Q: A tryptophan sits on one of the target's strands, facing a helix of the binder. What are the two proteins?

A: The target is a CheW-like domain-containing protein from Spirulina, possibly just one domain of it, and its partner is a 92-residue minibinder. All structures and outcomes here are computed, with each substitution's effect inferred from a prediction of the interface rather than measured.

Q: Take these as the starting sequences.

Target: MDRDRSSTLQAHQIVCLADPQARLYAEVIQVMPQRQTCWVRPTLLVVADQVYNLDHCPDIIWPIAGFRPALDTEVIPLLGNTAASPLGCQYLRQFLHRLT

Binder: SLSPEEKRLAKRLEELIKYLMENMGVFVEGELSLEELIKFAFANLARMSEEQLMQIFRDKPEHAELIMELAKDDGEFSEKVRRAAEEVAREQ

Modelled complex:
Amino acid sequence: MDRDRSSTLQAHQIVCLADPQARLYAEVIQVMPQRQTCWVRPTLLVVADQVYNLDHCPDIIWPIAGFRPALDTEVIPLLGNTAASPLGCQYLRQFLHRLT
Amino acid sequence: SLSPEEKRLAKRLEELIKYLMENMGVFVEGELSLEELIKFAFANLARMSEEQLMQIFRDKPEHAELIMELAKDDGEFSEKVRRAAEEVAREQ
């Protein structure tokens, strides 16, 4: 059972968008329910064993259906293990293009 | 429905956001209302460095007036925009 189907996404919530190769964590800035999209601010991208800090990356607007709420137990361990890489935003763009 | 002026503004914002998507890593899936276009463009541009704003002004000087208008009520962002535009003009 998908736990996030019974709840509405809200501003300030951390959400996750994933495929088999990567997981994006982002903060919800605004939900646009008429368009079924969500404005989010990227936070972390997990690719294989690496965690990239996305604090410098531009915001994105993405369909709500792709997101689930992130669990505290999955996010907290990642915060202390980010890779110092300038390529995080490039990897984010590649990830999003794979999903479109 | 939008007035003619509002439709023109929305079109200009859409062109600017398209440029940001193609060149600055901004990603938008779907359509935005005029209010959403304004807020989204402002939020992304305000977080850009002076160097990124300079790149916009070099590549697409037709966006300069719109960006200055978006920044007009935020003193820090407005000053950064002005410095970027002046530096690009000096490079001419």

How do they meet?

A: The binder's first strand pairs with the target's backbone at Ile61, while its second helix lies across target Trp39 and reaches the loop from Asp55 to Asp59. Each mutant is made from and compared with the baseline, the best design so far.

Q: On that helix, binder Glu36 touches target Met32 and forms a salt bridge with Arg35, and binder Lys39 rests on target Trp39. Binder Arg47 lies against target Arg41, pairs with Asp59 and hydrogen-bonds to the backbone of Asp55 and Cys57. Is E36D/K39R/R47D likely to make the binder stickier?

A: No, likely far less sticky. Binder Asp36 and Arg39 both hydrogen-bond to target Gln30, but Asp47 holds nothing steadily, and binder Glu31 loses its backbone bond to target Arg35. Placing an acid by an acidic loop is a plausible cause, though the substitutions are not separated.

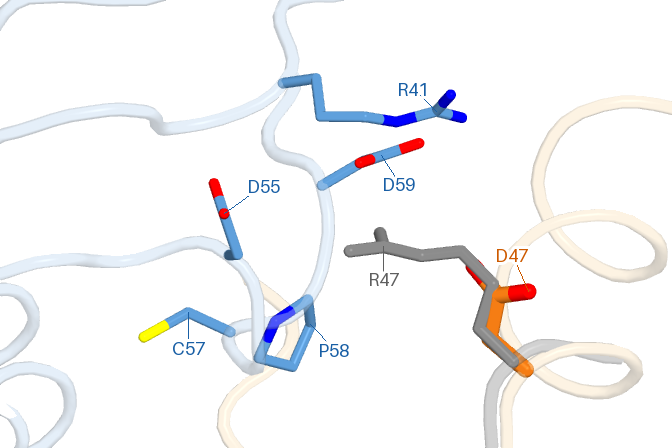
R47D beside target Arg41, Asp55, Cys57 and Asp59, with the old side chain gray, the new one orange and target residues blue. These views use one predicted model apiece and draw its polar contacts as dashes; a bond that most other predictions lack is treated as absent in the text.

Q: Tell me if K39D, replacing the lysine on target Trp39, compromises binding.

A: No, predicted binding is intact, and the baseline stays. The aspartate still touches the ring, which suggests that this contact needs no positive charge.

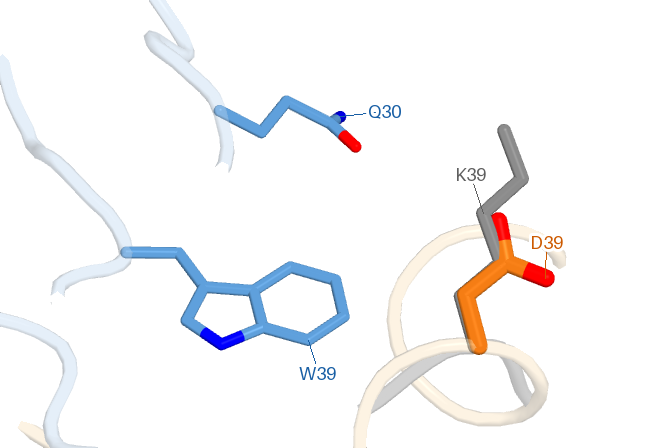
K39D with target Gln30 and Trp39.

Q: Binder Phe27 pairs its backbone with target Ile61 and touches Ile60, Trp62, Leu96, His97 and Thr100. True or false: F27A would cost the binder some binding.

A: False; it gains predicted binding and becomes the baseline. Alanine keeps the backbone pairing and target Ile60 but gives up the rest, and binder Val28 slips off target Ile61. Lost contacts do not explain a gain; perhaps the ring crowds the paired strands.

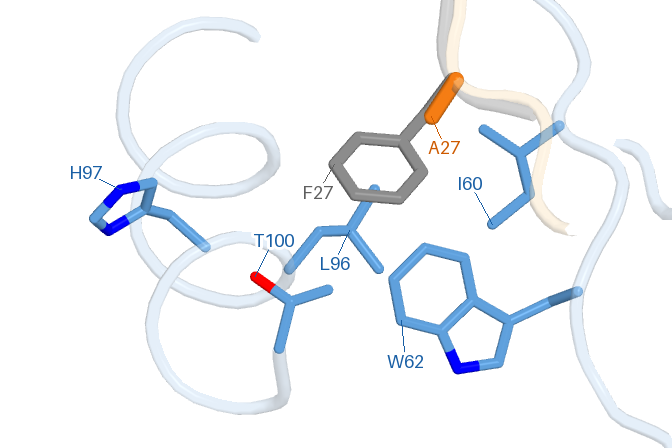
F27A with target Ile60, Trp62, Leu96, His97 and Thr100.

Q: Binder Leu32, in the loop after the strand, leans on target Ile61. Would L32I strengthen the grip?

A: Yes, it strengthens the modelled grip and is carried forward. Isoleucine keeps that contact, binder Val28 returns to target Ile61, and the backbone bond of binder Glu31 moves from target Arg35 to Thr37. Branching nearer the backbone may seat the loop better.

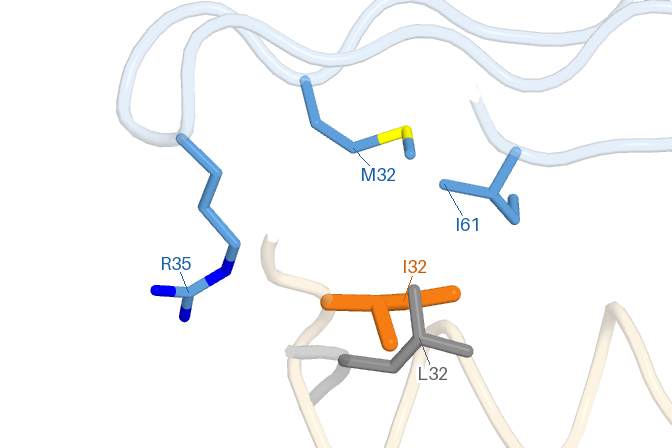
L32I with target Met32, Arg35 and Ile61.

Q: Binder Glu31 now lies against target Arg35, with that bond to Thr37. Is the E31D variant predicted to bind more strongly?

A: No, it appears comparable and is not kept. Aspartate retains both contacts and adds a salt bridge to target Arg35, while binder Ile32 reaches target Met32. Competition from water may leave the bridge worth little.

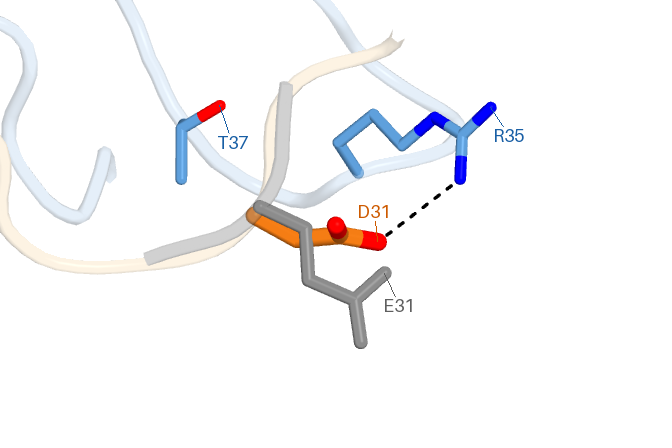
E31D with target Arg35 and Thr37.

Q: Binder Val28 touches target Ile61, binder Lys39 touches target Trp39, and binder Asn44 hydrogen-bonds to the backbone of target Asp59. Does V28I/K39F/N44L improve binding, or is it a liability?

A: It's a large predicted liability, and the binder cannot be placed reliably. Leucine cannot make asparagine's side-chain hydrogen bond, which may matter, but the added bulk at the other positions could also be responsible.

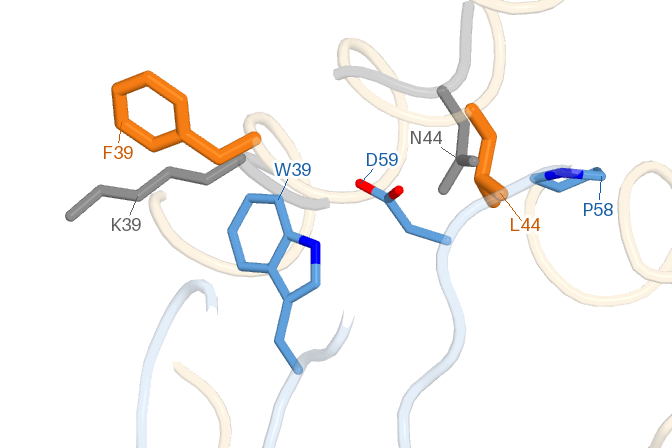
K39F and N44L laid onto the earlier design's pose, with target Trp39, Pro58 and Asp59.

Q: Binder Met24 and Gly25 graze target Pro58, the glycine also brushing Arg93. Binder Phe40 sits among target Trp39, Asp59, Ile60 and Ile61. Is M24W/G25W/F40M likely to make the binder stickier?

A: No, likely much less sticky. Binder Trp24 stays peripheral, Trp25 and Asn44 settle against target Pro58, Lys39 bonds to target Gln30, and Met40 keeps the phenylalanine's partners. These contacts do not explain the drop. The loop may need glycine's flexibility, or position 40 a rigid ring.

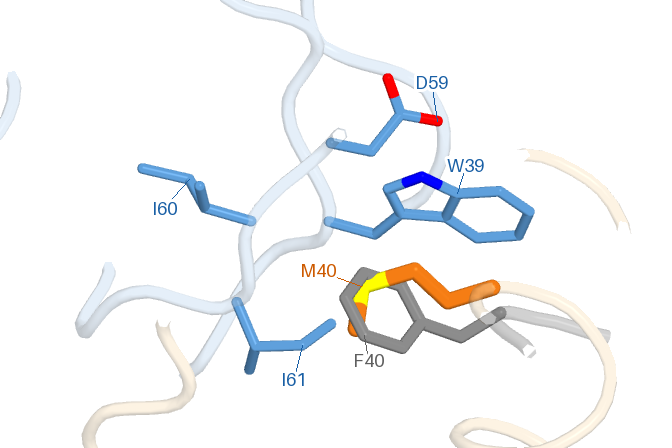
F40M with target Trp39, Asp59, Ile60 and Ile61.

Q: Binder Ser33, in a loop, only skims target Arg35. Tell me if S33K compromises binding.

A: No, computed binding is about the same, so serine stays. Lysine is equally marginal and can probably turn its charge toward water.

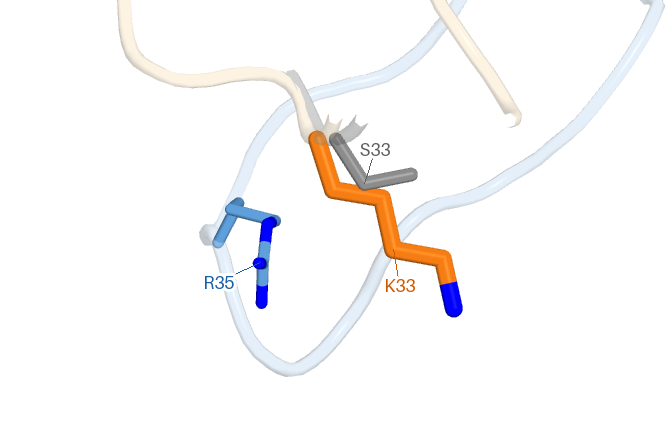
S33K with target Arg35.

Q: Binder Glu22, in the first helix, makes slight contact with target Arg93. True or false: E22P would cost the binder some binding.

A: True, much of the predicted binding is lost, and the pose shifts. Proline meets target Arg93, and binder Met21 moves onto target Pro58, Asp59 and Ile60. However, binder Val26 leaves target Pro58, and binder Ala27 loses target Ile60 and its pairing with Ile61. Proline lacks the backbone hydrogen a helix uses, so it probably distorts the approach to the strand.

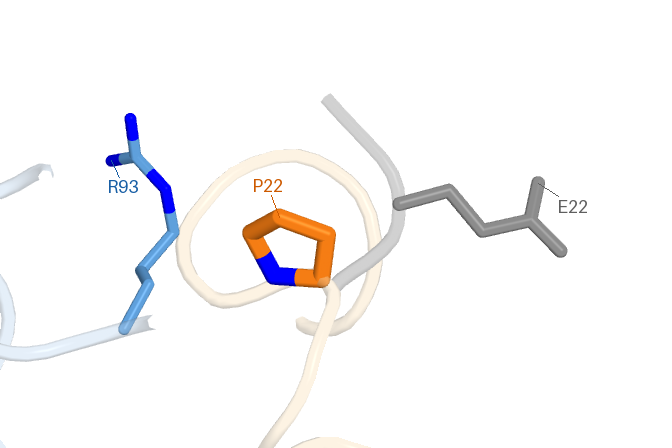
E22P with target Arg93.

Q: Binder Val26 rests on target Pro58, binder Ala27 on target Ile60, and binder Glu31 on target Arg35. Would V26L/A27Y/E31K strengthen the grip?

A: No, it weakens the modelled grip. Binder Tyr27 recovers the old phenylalanine's contacts, Leu26 only brushes target Pro58 and Asp59, and Lys31 keeps the glutamate's contacts. The result fits a preference for a small residue at 27, but looser packing at 26 or a positive charge beside target Arg35 could contribute.

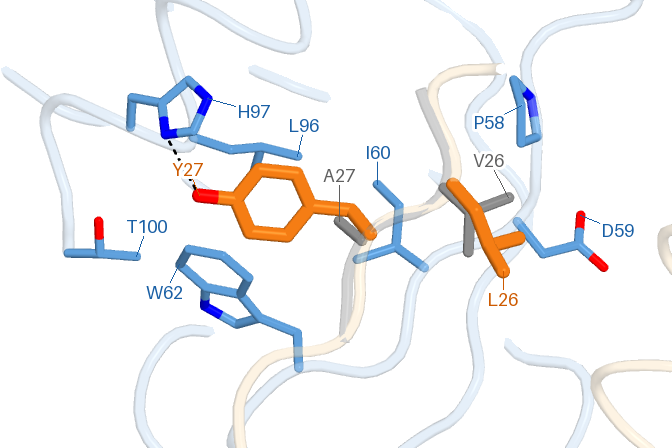
A27Y and V26L with target Pro58, Ile60, Trp62, Leu96, His97 and Thr100.

Q: In the baseline, binder Glu36 touches target Met32. Is the E36Q variant predicted to bind more strongly?

A: No, it appears comparable, and the baseline holds. Glutamine keeps the contact, and binder Ile32 joins it on target Met32. The charge seems dispensable, as the baseline already lacks the original salt bridge.

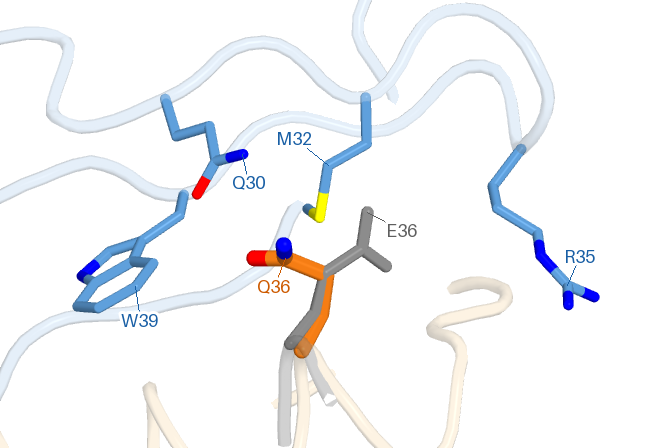
E36Q with target Gln30, Met32, Arg35 and Trp39.

Q: Binder Glu29 pairs its backbone with target Ile61 and touches Trp62 and Pro63. Binder Phe40 sits between target Trp39 and Ile61, and binder Arg47 holds the Asp59 loop. Does E29L/F40W/R47H improve binding, or is it a liability?

A: It's a severe predicted liability, with no dependable arrangement of the complex. Tryptophan may overfill the space at 40, and histidine lacks arginine's reach and reliable charge, but no single substitution can be blamed.

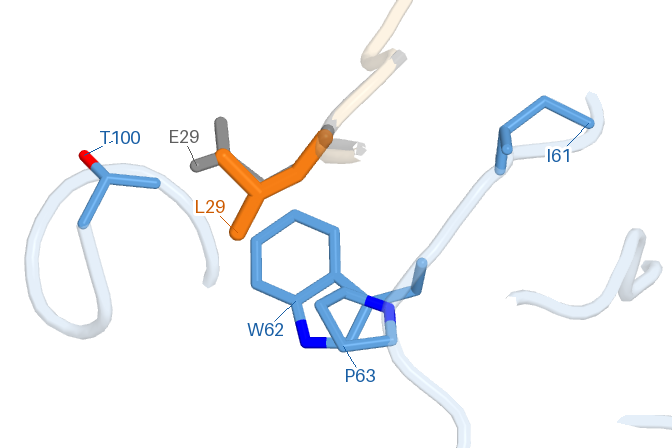
E29L with target Ile61, Trp62, Pro63 and Thr100.

Q: Is V26Q, replacing the valine against target Pro58, likely to make the binder stickier?

A: No, likely far less sticky. Glutamine still touches the proline, but binder Lys39 loses target Trp39. A compact nonpolar side chain probably suits the proline ring better and helps position the neighboring strand.

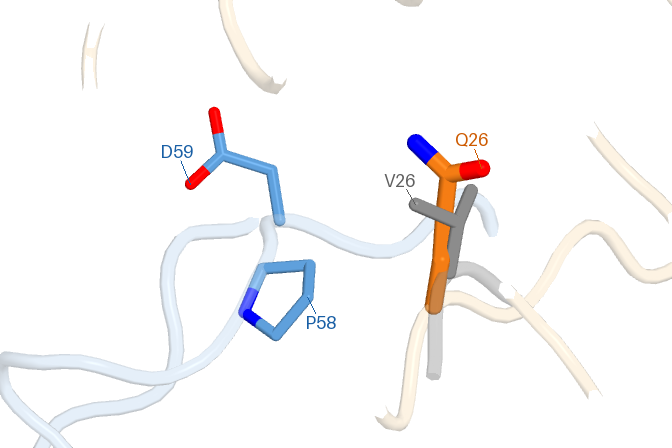
V26Q with target Pro58 and Asp59.

Q: Binder Val28 lies on target Ile61. Tell me if V28Y compromises binding.

A: Yes, predicted binding is badly compromised. Tyrosine keeps the contact, but binder Glu31 loses its backbone bond to target Thr37. With binder Ile32 and Phe40 also around target Ile61, there may be little room for anything larger than valine.

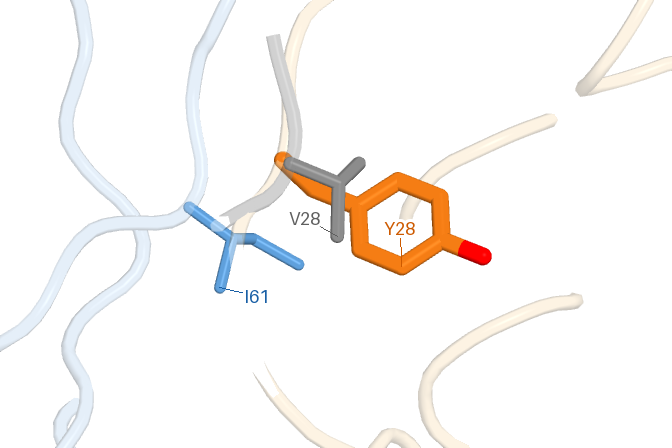
V28Y with target Ile61.

Q: Binder Glu31 bonds to target Thr37, while binder Asn44 and Arg47 bond to the Asp59 loop. True or false: E31P/N44G/R47E would cost the binder some binding.

A: True, the predicted loss is large, and no trustworthy placement emerges. Proline constrains the backbone, glycine removes a hydrogen-bonding side chain, and glutamate would face target Asp59 with a like charge. Any of these could contribute.

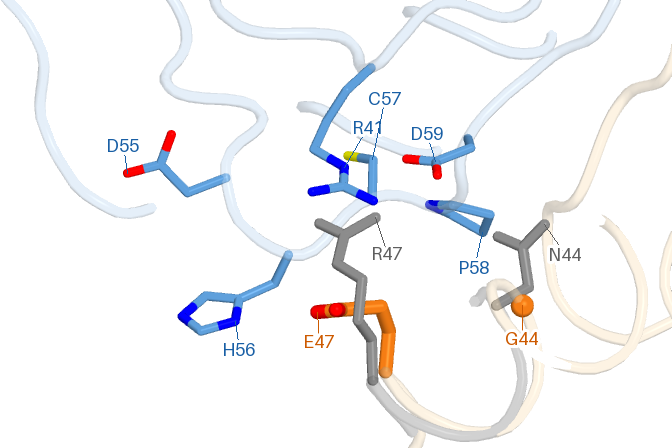
R47E and N44G laid onto the earlier design's pose, with target Arg41 and the loop from Asp55 to Asp59.

Q: Binder Ile32 and Phe40 both touch target Ile61, and binder Arg47 pairs with target Asp59. Would I32Y/F40L/R47Q strengthen the grip?

A: No, it greatly weakens the modelled grip and leaves the binder's position uncertain. The packing around target Ile61 may be upset, and glutamine cannot form a salt bridge. Every mutant so far that replaces binder Arg47 fares poorly, although each carries other substitutions too.

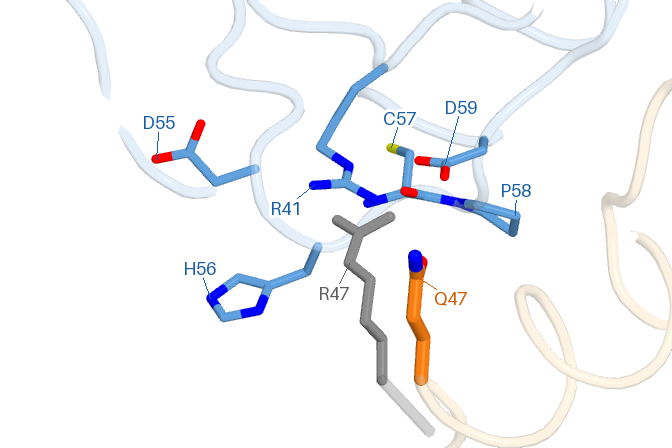
R47Q with target Arg41 and the loop from Asp55 to Asp59.

Q: In the first helix, binder Met21 grazes target Arg93 and binder Met24 grazes target Pro58. In the second, binder Glu36 touches target Met32. Is the M21E/M24F/E36D variant predicted to bind more strongly?

A: Yes, it appears to bind more strongly and becomes the baseline. Binder Glu21 has no lasting contact, Phe24 brushes target Pro58 and Arg93, and Asp36 hydrogen-bonds to target Gln30, while binder Ile32 picks up target Met32. That hydrogen bond may help, but it also appears in the much weaker E36D/K39R/R47D, so the credit belongs to the set.

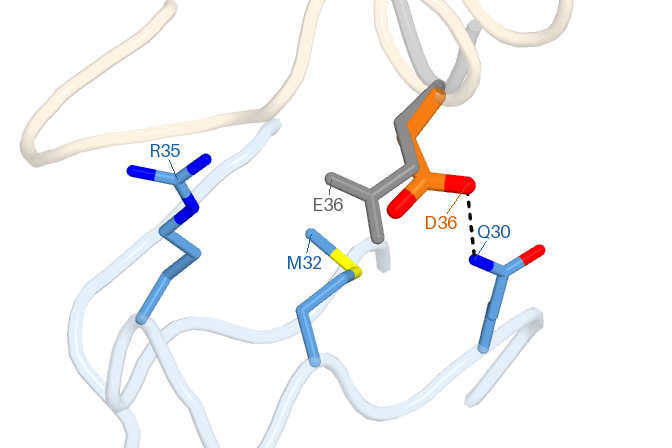
E36D with target Gln30, Met32 and Arg35.

Q: Binder Glu29 pairs with target Ile61 and now touches Trp62, Pro63 and Thr100. Does E29K improve binding, or is it a liability?

A: Neither; it's predicted to be neutral and is not kept. Lysine trades target Thr100 for a hydrogen bond to the backbone of Leu99 and preserves the rest. Backbone pairing and a long side chain probably matter more here than charge.

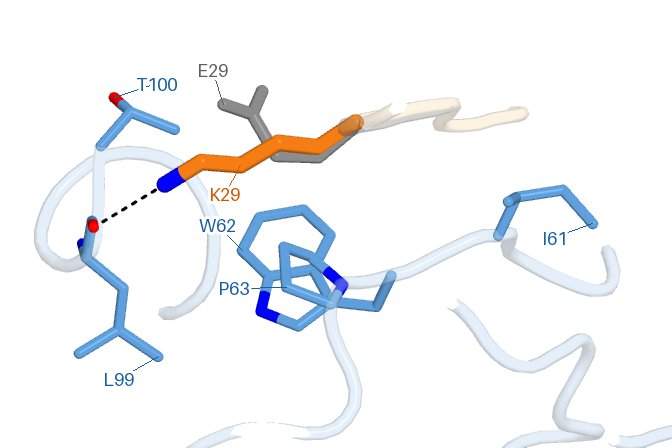
E29K with target Ile61, Trp62, Pro63, Leu99 and Thr100.

Q: Which design is best overall?

A: The one carrying M21E/M24F/F27A/L32I/E36D. It is predicted to bind far better than the start, with a confidently modelled interface.

Final binder: SLSPEEKRLAKRLEELIKYLEENFGVAVEGEISLEDLIKFAFANLARMSEEQLMQIFRDKPEHAELIMELAKDDGEFSEKVRRAAEEVAREQ

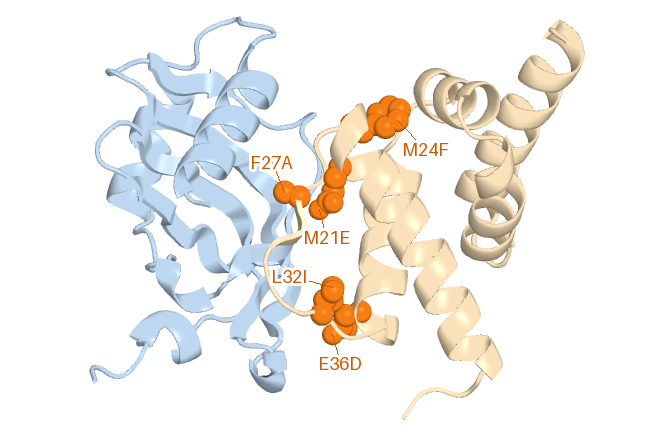
The final complex, with the target pale blue, the binder pale orange and side chains that differ from the start as orange spheres.

Q: What does this target want from a binder?

A: The predictions favor a strand paired with target Ile61 through binder positions 27 and 29, with a small residue at 27 and a long one of either charge at 29. They favor compact, branched, nonpolar side chains nearby: binder Val26 on target Pro58, and binder Val28 and Ile32 on target Ile61.

On the binder's second helix, they support Phe40 between target Trp39 and Ile61, Asn44 and Arg47 bonding to the target's Asp59 loop, and Asp36 reaching target Gln30, though these preferences rest on combined substitutions. Binder positions 33 and 39 tolerate a change of charge, and 31 accepts either acid.

The predictions argue against proline at binder position 22, glutamine at 26, and aromatic bulk at 27 or 28, even where it adds contacts.